# Fitting a helical minibinder to a DUF4352 domain

The starting design was an 80-residue minibinder that laid two helices against a DUF4352 domain-containing protein from Propionibacteriales. The binding effects described here, like the structures behind them, came from prediction and were not measured.

Target sequence: MARASQAERLAAVQGDLDADLRWSDGLRLEVRDVENAVLEAKGPGAVNGPVTSFTLRLTNGSEVPVDATQVVATLTYGRSDRRLATPVYDDEAADFGTRIAPGRSADARYSFSVPRSGRSAVALTVDLDARHGLATFEGDAG

Starting binder: SSEEEKRELFRRMRELVRNLRAAEEFGDDDAIDQLLEQLKEVLKQAHEVSPEEVDTVMEYFENLPGDSYRVLEQAVAALQ

Computed backbone of the complex, before any changes:
Amino acid sequence: MARASQAERLAAVQGDLDADLRWSDGLRLEVRDVENAVLEAKGPGAVNGPVTSFTLRLTNGSEVPVDATQVVATLTYGRSDRRLATPVYDDEAADFGTRIAPGRSADARYSFSVPRSGRSAVALTVDLDARHGLATFEGDAG
Amino acid sequence: SSEEEKRELFRRMRELVRNLRAAEEFGDDDAIDQLLEQLKEVLKQAHEVSPEEVDTVMEYFENLPGDSYRVLEQAVAALQ
């Protein structure tokens, strides 16, 4: 059995939406694009209304492959009365794929239901895996 | 493909559960309600693609608070 459960988790990283967040092992994460749109979906359970989408780039500057299959993004908005934005899944949703080789990058696209009034104060939190502390981007999404 | 659709649905389920735990931590009742509705829809879609794997989804819900767990347990039972 692997001893991964005994390895120390790398420290969490944080910055504004245009930051290049870096863990001590050489992994880096950045927001490449932020897009706001309005969805008009039909049917039960469909999401309608304003959506904010983030295109992320994960770069593996370490010397080992990174397993990206378990990445989860969450978004909160609001200053003092924070709310969780629920995820939106559309045809343009994309994850980082399965593995990122050393020296390579992958992009992913995550979308969330964010009311227009909530855009000025978002926090996007990305949980890569058990070895990396959370990455948090904060700021005005437009 | 059916296998690709199944993998995407289970990935979405895992993400929704993580978001639901965050919403519960914040005490955001509106987000909790919306995430439970999304989870019920994903469960229905997963049942349509792979009905024999419905029982395995309960593992994803193990760490949810009792009320949310119970709602999802009922949703799974209603599919069978």

The binder's first helix ran from the target's Asp95 past Tyr89 and Pro87, crossing a strand that carried Val72, Thr74 and Thr76. In the following turn, binder Asp28 gripped target Arg83 and the backbone of Leu84. The second helix came back along the target's Leu84, Thr86 and Pro87. Each variant was compared with the parent sequence, meaning the best design up to that point.

## The first helix, from Gln70 to Tyr89

The first variant combined p.Arg14Lys and p.Leu16Asn. Binder Arg14 had hydrogen-bonded to target Gln70, while Leu16 rested on target Pro87 and Tyr89. The pair was predicted to be severely damaging, and the parent stayed. No reliable binding arrangement emerged. A polar asparagine may have been a poor partner for those two rings, though the lysine could also have contributed.

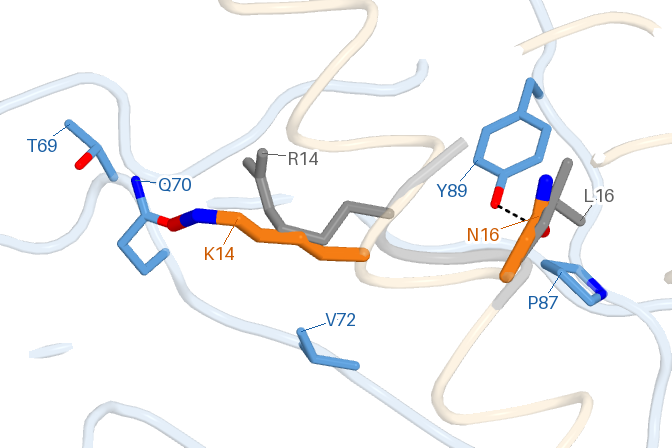
The swaps p.Leu16Asn and p.Arg14Lys near target Gln70, Pro87 and Tyr89, with old side chains in gray, new ones in orange and target residues in blue. The close-ups each come from a single predicted structure, whose polar contacts are dashed; the text counts only contacts that most of the models share.

Next, p.Arg18Glu reversed the charge of a binder residue that lay against target Val72 and formed a salt bridge with target Asp127. The modelled interface improved, and this became the parent sequence. Glu18 still leaned on Val72, but the salt bridge was gone, as was binder Asn19's contact with target Thr74. These losses did not explain the gain, but they suggested that the bridge was dispensable.

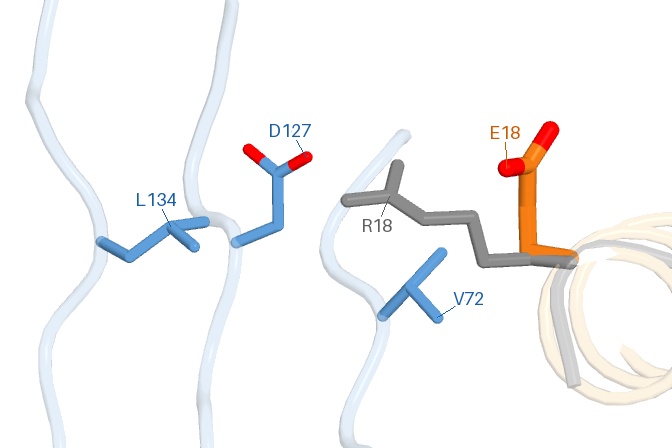
The swap p.Arg18Glu beside target Val72, Asp127 and Leu134.

## Around Arg83 and along the Pro87 loop

The swaps p.Phe10Tyr and p.Asp30Glu came together. Binder Phe10 had no consistent partner on the target, and Asp30 formed a salt bridge with target Arg83. By the model, this variant was far less likely to bind, so it was dropped. Glu30 kept the bridge and Tyr10 found no lasting contact, leaving no evident cause at the interface.

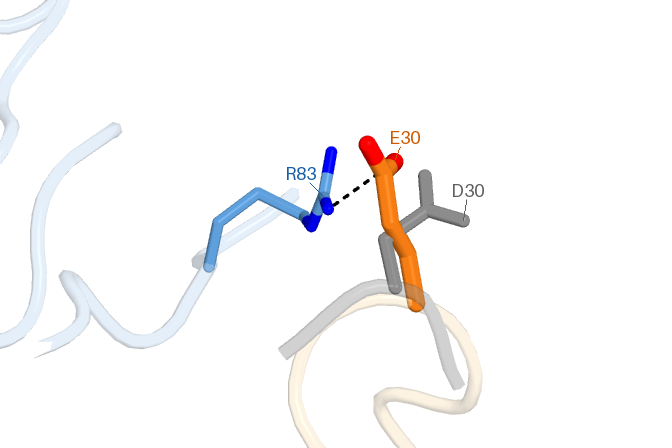
The swap p.Asp30Glu with target Arg83.

Another variant paired p.Arg12Lys, where the binder lay on target Tyr89, with p.Phe26Arg, where it covered target Thr76 and Leu84. It was predicted to bind much more weakly and was set aside. Its position on the target was uncertain. Arginine at 26 would have brought positive charge toward the target's Arg82 and Arg83, one possible cause.

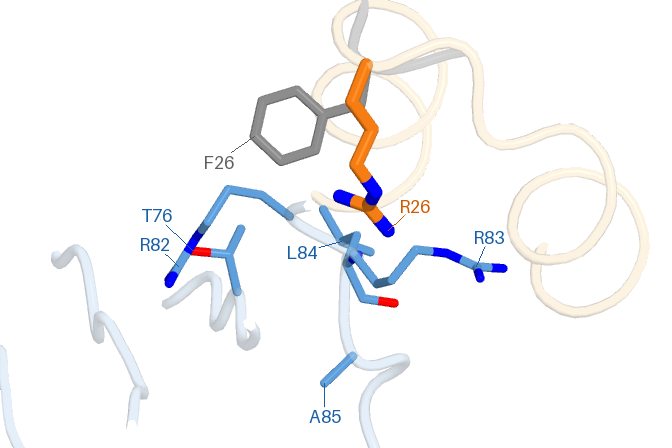
The swap p.Phe26Arg, overlaid on the parent pose, near target Thr76, Arg82, Arg83 and Leu84.

The swap p.Phe26Arg then appeared with p.Asn19Gln. Besides Phe26's contacts with target Thr76 and Leu84, this involved binder Asn19's hydrogen bond to the target's Ala73 backbone and its contact with Pro87. The modelled interface deteriorated sharply, and neither swap was kept. There was no trustworthy pose to inspect. The shared arginine was a suspect, but glutamine's extra carbon might also have misplaced the amide.

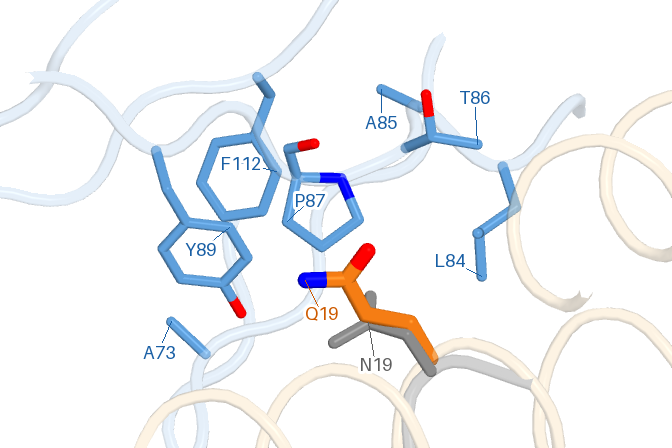
The swap p.Asn19Gln, overlaid on the parent pose, among target Ala73, Pro87 and Phe112.

In the following variant, p.Arg12Lys joined p.Gln34Glu. Binder Arg12 touched target Tyr89, and Gln34 both hydrogen-bonded to and lay against target Thr86. The combination was predicted to be highly damaging and went no further. The model could not place it with confidence. Lysine lacks arginine's flat end group for resting on a ring, and glutamate put a charge beside Thr86, so either might have mattered.

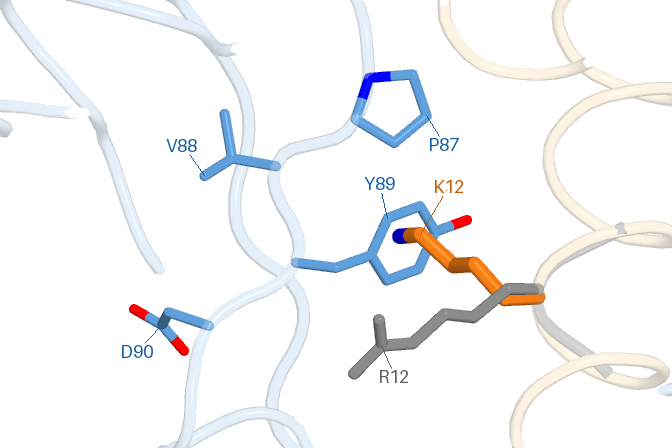
The swap p.Arg12Lys, overlaid on the parent pose, near target Pro87, Tyr89 and Asp90.

## The Asp95 and Arg83 ends, and the surface between

The swaps p.Arg7Tyr and p.Asp28Leu changed opposite ends of the interface. Binder Arg7 formed a salt bridge with target Asp95. Binder Asp28 lay against target Arg83, paired with its charge and hydrogen-bonded to the Leu84 backbone. Predicted binding was far weaker, and the parent was retained. No convincing complex formed in the model, plausibly because neither uncharged replacement could maintain a salt bridge.

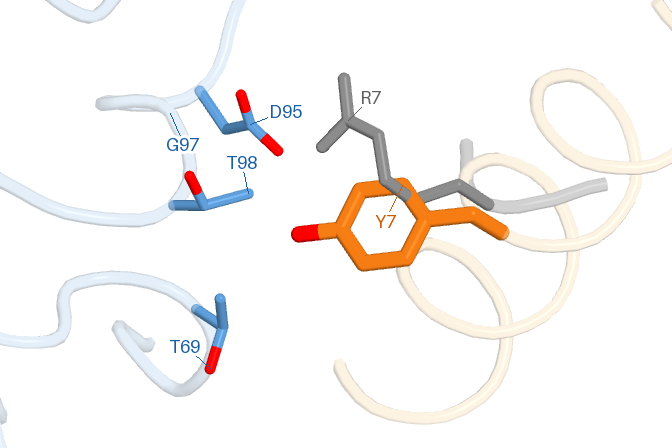
The swap p.Arg7Tyr near target Thr69, Asp95 and Thr98.

Then came p.Arg12Asp with p.Asn19His, replacing the binder residue on target Tyr89 and the one that met the Ala73 backbone and Pro87. This variant was much less likely to bind, by the model, and was discarded. Its pose remained unresolved. Aspartate offered little carbon surface to the tyrosine, and histidine may have been too bulky for asparagine's niche.

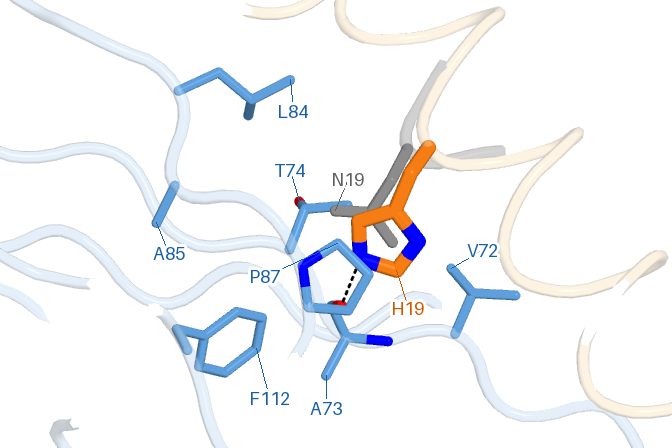
The swap p.Asn19His among target Ala73, Thr74, Pro87 and Phe112.

Two branched side chains entered with p.Arg12Val and p.Ala31Ile. Binder Arg12 had rested on target Tyr89, and Ala31 on target Leu84. The modelled interface deteriorated, so the parent stood. Val12 still reached Tyr89, but Ile31 now met Thr86, and binder Ala22 picked up Leu84. Binder Asn19 and Asp28 lost their hydrogen bonds to the target backbone, and Asp30 lost its bridge to Arg83. Extra bulk at 31 may have wedged the binder out of position.

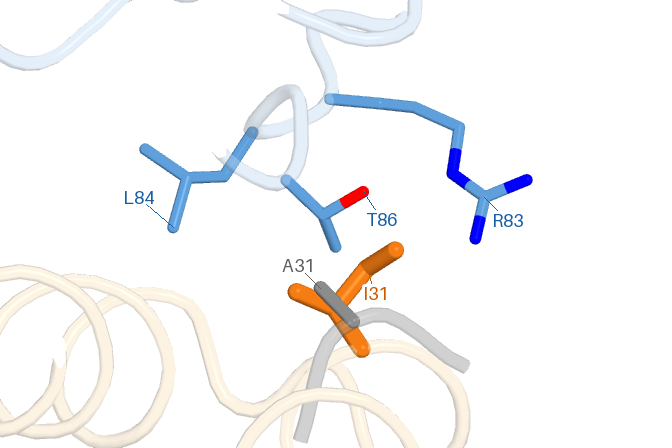
The swap p.Ala31Ile beside target Arg83, Leu84 and Thr86.

The next pair was p.Arg12Lys, at the contact with target Tyr89, and p.Gln38Asn, at a hydrogen bond to the target's Pro87 backbone. Together they were predicted to be very damaging and were not adopted. No dependable pose was found. Asparagine may have been too short to reach the backbone. Lys12 had now featured in several poor variants, but never alone, so its role stayed open.

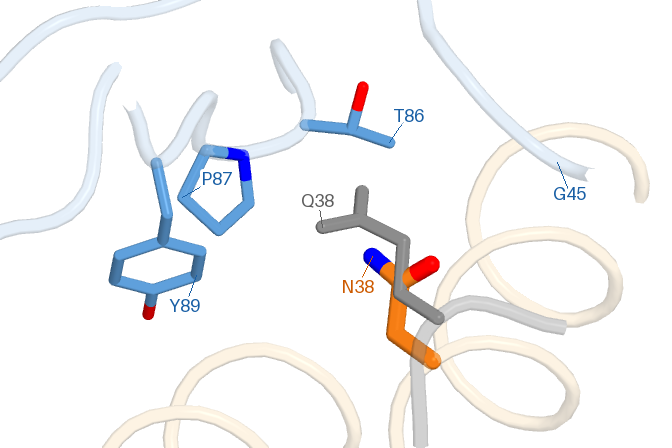
The swap p.Gln38Asn near target Gly45, Thr86 and Pro87.

## The Tyr89 and Val72 patches

Neighboring binder residues changed in p.Glu15Gln and p.Leu16Met. Glu15 had hydrogen-bonded to target Tyr89, and Leu16 nestled against Pro87 and Tyr89. The variant was predicted to bind far more weakly and was left behind. The model gave it no settled placement. Glutamine is a weaker hydrogen-bond acceptor than glutamate, and flexible methionine lacks leucine's shape, either of which could have loosened the fit.

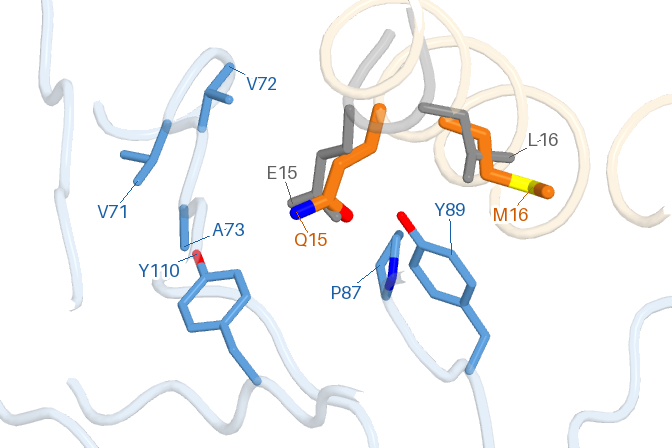
The swaps p.Glu15Gln and p.Leu16Met near target Val72, Pro87, Tyr89 and Tyr110.

On its own, p.Glu18Ile replaced the binder glutamate lying against target Val72. The modelled interface deteriorated drastically, and Glu18 stayed. Without a reliable pose, the cause could only be inferred. Isoleucine branches close to the backbone and has no polar tip, which may have suited this spot poorly despite the nearby valine.

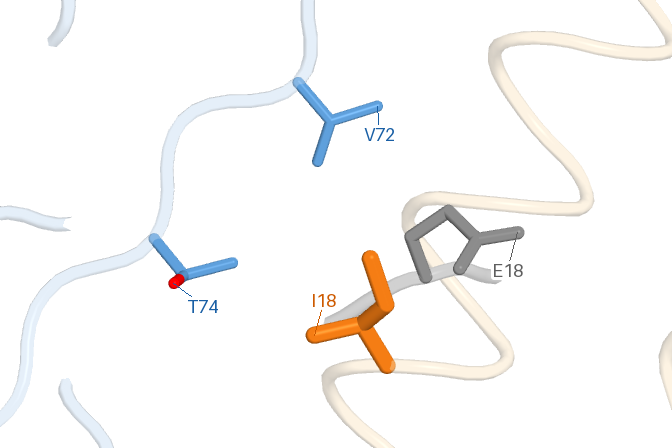
The swap p.Glu18Ile with target Val72 and Thr74.

The swaps p.Leu16Phe and p.Glu41Val followed. Binder Leu16 sat on target Pro87 and Tyr89, whereas Glu41 only grazed target Pro44. Binding became far less likely by the model, and both were rejected. The docking was uncertain. Phenylalanine may have crowded the two rings, though an effect of Val41 could not be excluded.

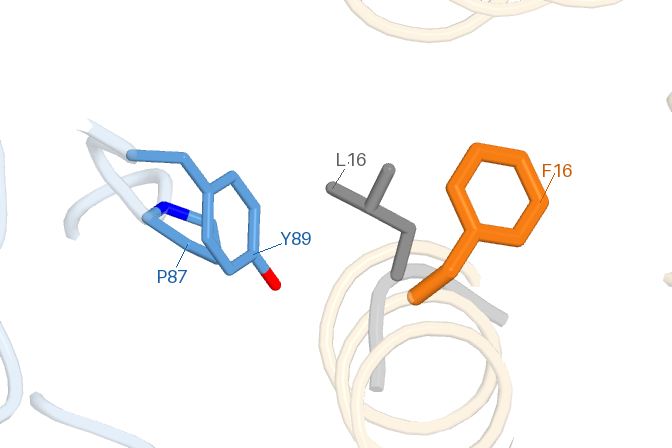
The swap p.Leu16Phe, overlaid on the parent pose, against target Pro87 and Tyr89.

## Thr86 and the Leu84 corner

A single swap, p.Gln34Ser, shortened the binder residue that hydrogen-bonded to target Thr86 and lay against it. This was predicted to be severely damaging, so the parent was unchanged. No credible pose resulted. Serine can form hydrogen bonds, but it probably offered too little carbon surface to cover the threonine.

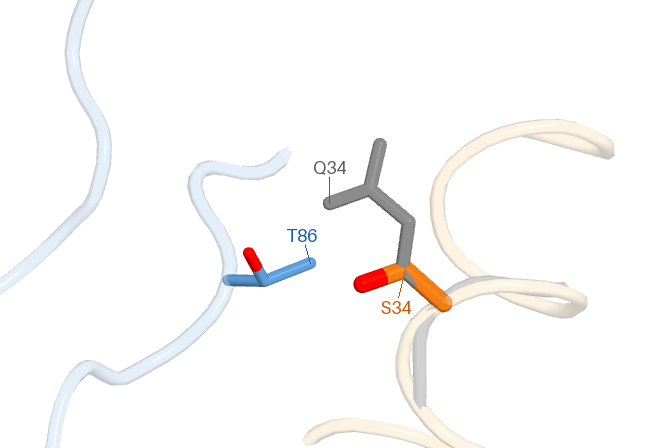
The swap p.Gln34Ser, overlaid on the parent pose, beside target Thr86.

Valine went into two positions with p.Arg12Val and p.Gln34Val, where the binder met target Tyr89 and Thr86, respectively. The variant was predicted to bind more tightly and became the new parent sequence. Val12 kept contact with Tyr89, and Val34 rested on Thr86 without a hydrogen bond. Binder Gln38 and Val42 also gained contacts with target Gly45 and Pro44, respectively. Nonpolar packing may have mattered more at 34 than the hydrogen bond, although the two swaps shared the result.

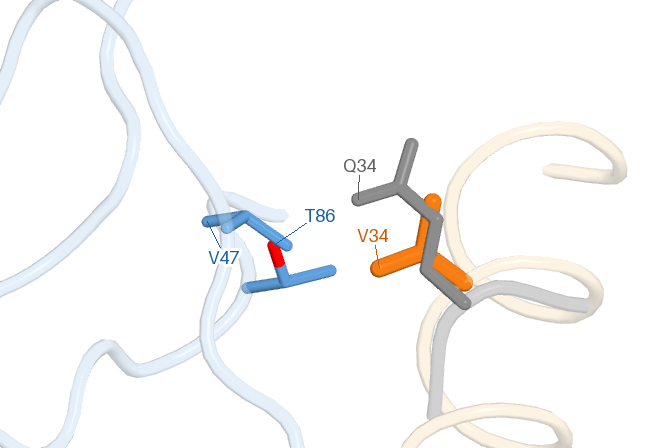
The swap p.Gln34Val near target Val47 and Thr86.

Next, p.Val12Arg restored the original residue over target Tyr89, while p.Phe26Leu replaced a binder ring that now lay on target Thr76 and Arg82. The pair was predicted to be advantageous and was carried forward. Arg12 touched Tyr89, and Leu26 fitted against Arg82, Arg83 and Leu84, although the recent contacts with target Pro44 and Gly45 disappeared. Leucine may have suited this loop's contours better, but the returning arginine could also have helped.

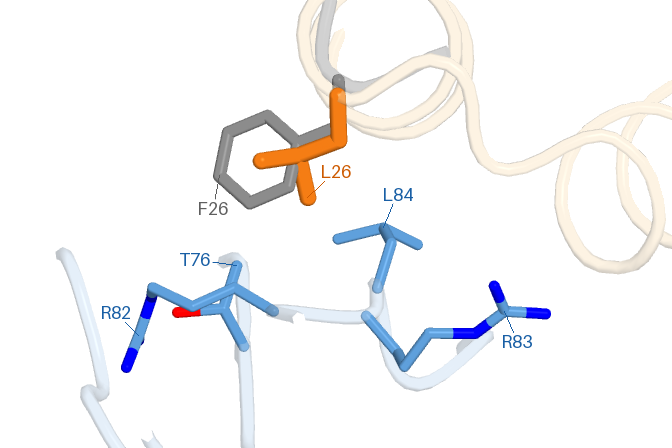
The swap p.Phe26Leu among target Thr76, Arg82, Arg83 and Leu84.

The swap p.Ala23Arg enlarged a binder residue tucked against target Leu84, while p.Glu62Lys changed a third-helix residue with no regular target contact. The modelled interface deteriorated greatly, and the parent remained. The variant could not be placed reliably. A long, charged side chain probably struggled to fit alanine's space, though the distant charge reversal was not tested separately.

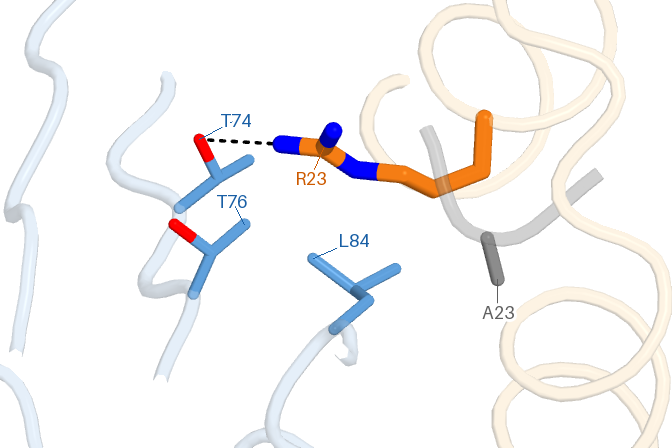
The swap p.Ala23Arg near target Thr74, Thr76 and Leu84.

## The Gln70 and Val72 edge

The swaps p.Arg14Ser and p.Glu18Tyr altered one flank of the first helix. Binder Arg14 hydrogen-bonded to the target's Thr69 backbone and lay on Gln70, while Glu18 touched target Val72. The pair was predicted to be tolerated, with no clear gain, so the parent was kept. Ser14 made no lasting contact, but Tyr18 spread across target Val72, Thr74 and Asp127, hydrogen-bonding to the aspartate. Binder Glu15 also reached Val72, while Asn19 lost its bond to the target's Ala73 backbone. Gains and losses may have cancelled.

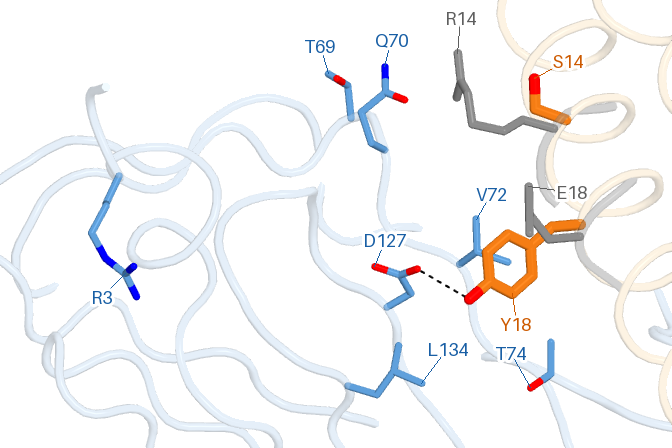
The swaps p.Glu18Tyr and p.Arg14Ser near target Thr69, Gln70, Val72, Thr74 and Asp127.

## The whole interface

The best design carried p.Arg18Glu, p.Phe26Leu and p.Gln34Val. It was far more likely to bind than the starting design, by the model, and its interface was predicted with confidence.

Final binder: SSEEEKRELFRRMRELVENLRAAEELGDDDAIDVLLEQLKEVLKQAHEVSPEEVDTVMEYFENLPGDSYRVLEQAVAALQ

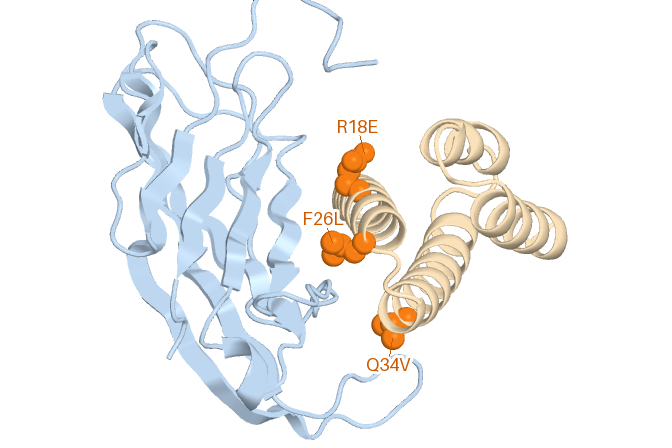
The whole final complex, with the target in pale blue, the binder in pale orange and side chains that differ from the start as orange spheres.

The predictions favored close nonpolar packing along the target's Arg82 to Tyr89 loop. On the binder, that meant leucines at 16, 26 and 35, valine at 34, and small alanines at 23 and 31 against target Leu84. Position 12 reached target Tyr89 with either arginine or valine.

Polar binder residues framed this core in the favored design. Asn19, Asp28 and Gln38 hydrogen-bonded to the target backbone, and Glu15 to Tyr89. Binder Arg11 paired with target Asp95 at one end, and binder Asp28 and Asp30 with target Arg83 at the other. Beside target Val72, glutamate was preferred to arginine at binder position 18, while tyrosine was tolerated in combination with Ser14.

The clearest choices to avoid, according to the predictions, were isoleucine at 18 and serine at 34, each tested alone. Paired swaps gave less certain warnings against bulk at 23 or 31, arginine at 26, lysine or aspartate at 12, and replacing Leu16, Asn19, Asp28 or Gln38. Overall, the model favored compact nonpolar side chains on the loop, surrounded by polar groups of the right length to reach the target's backbone and charges.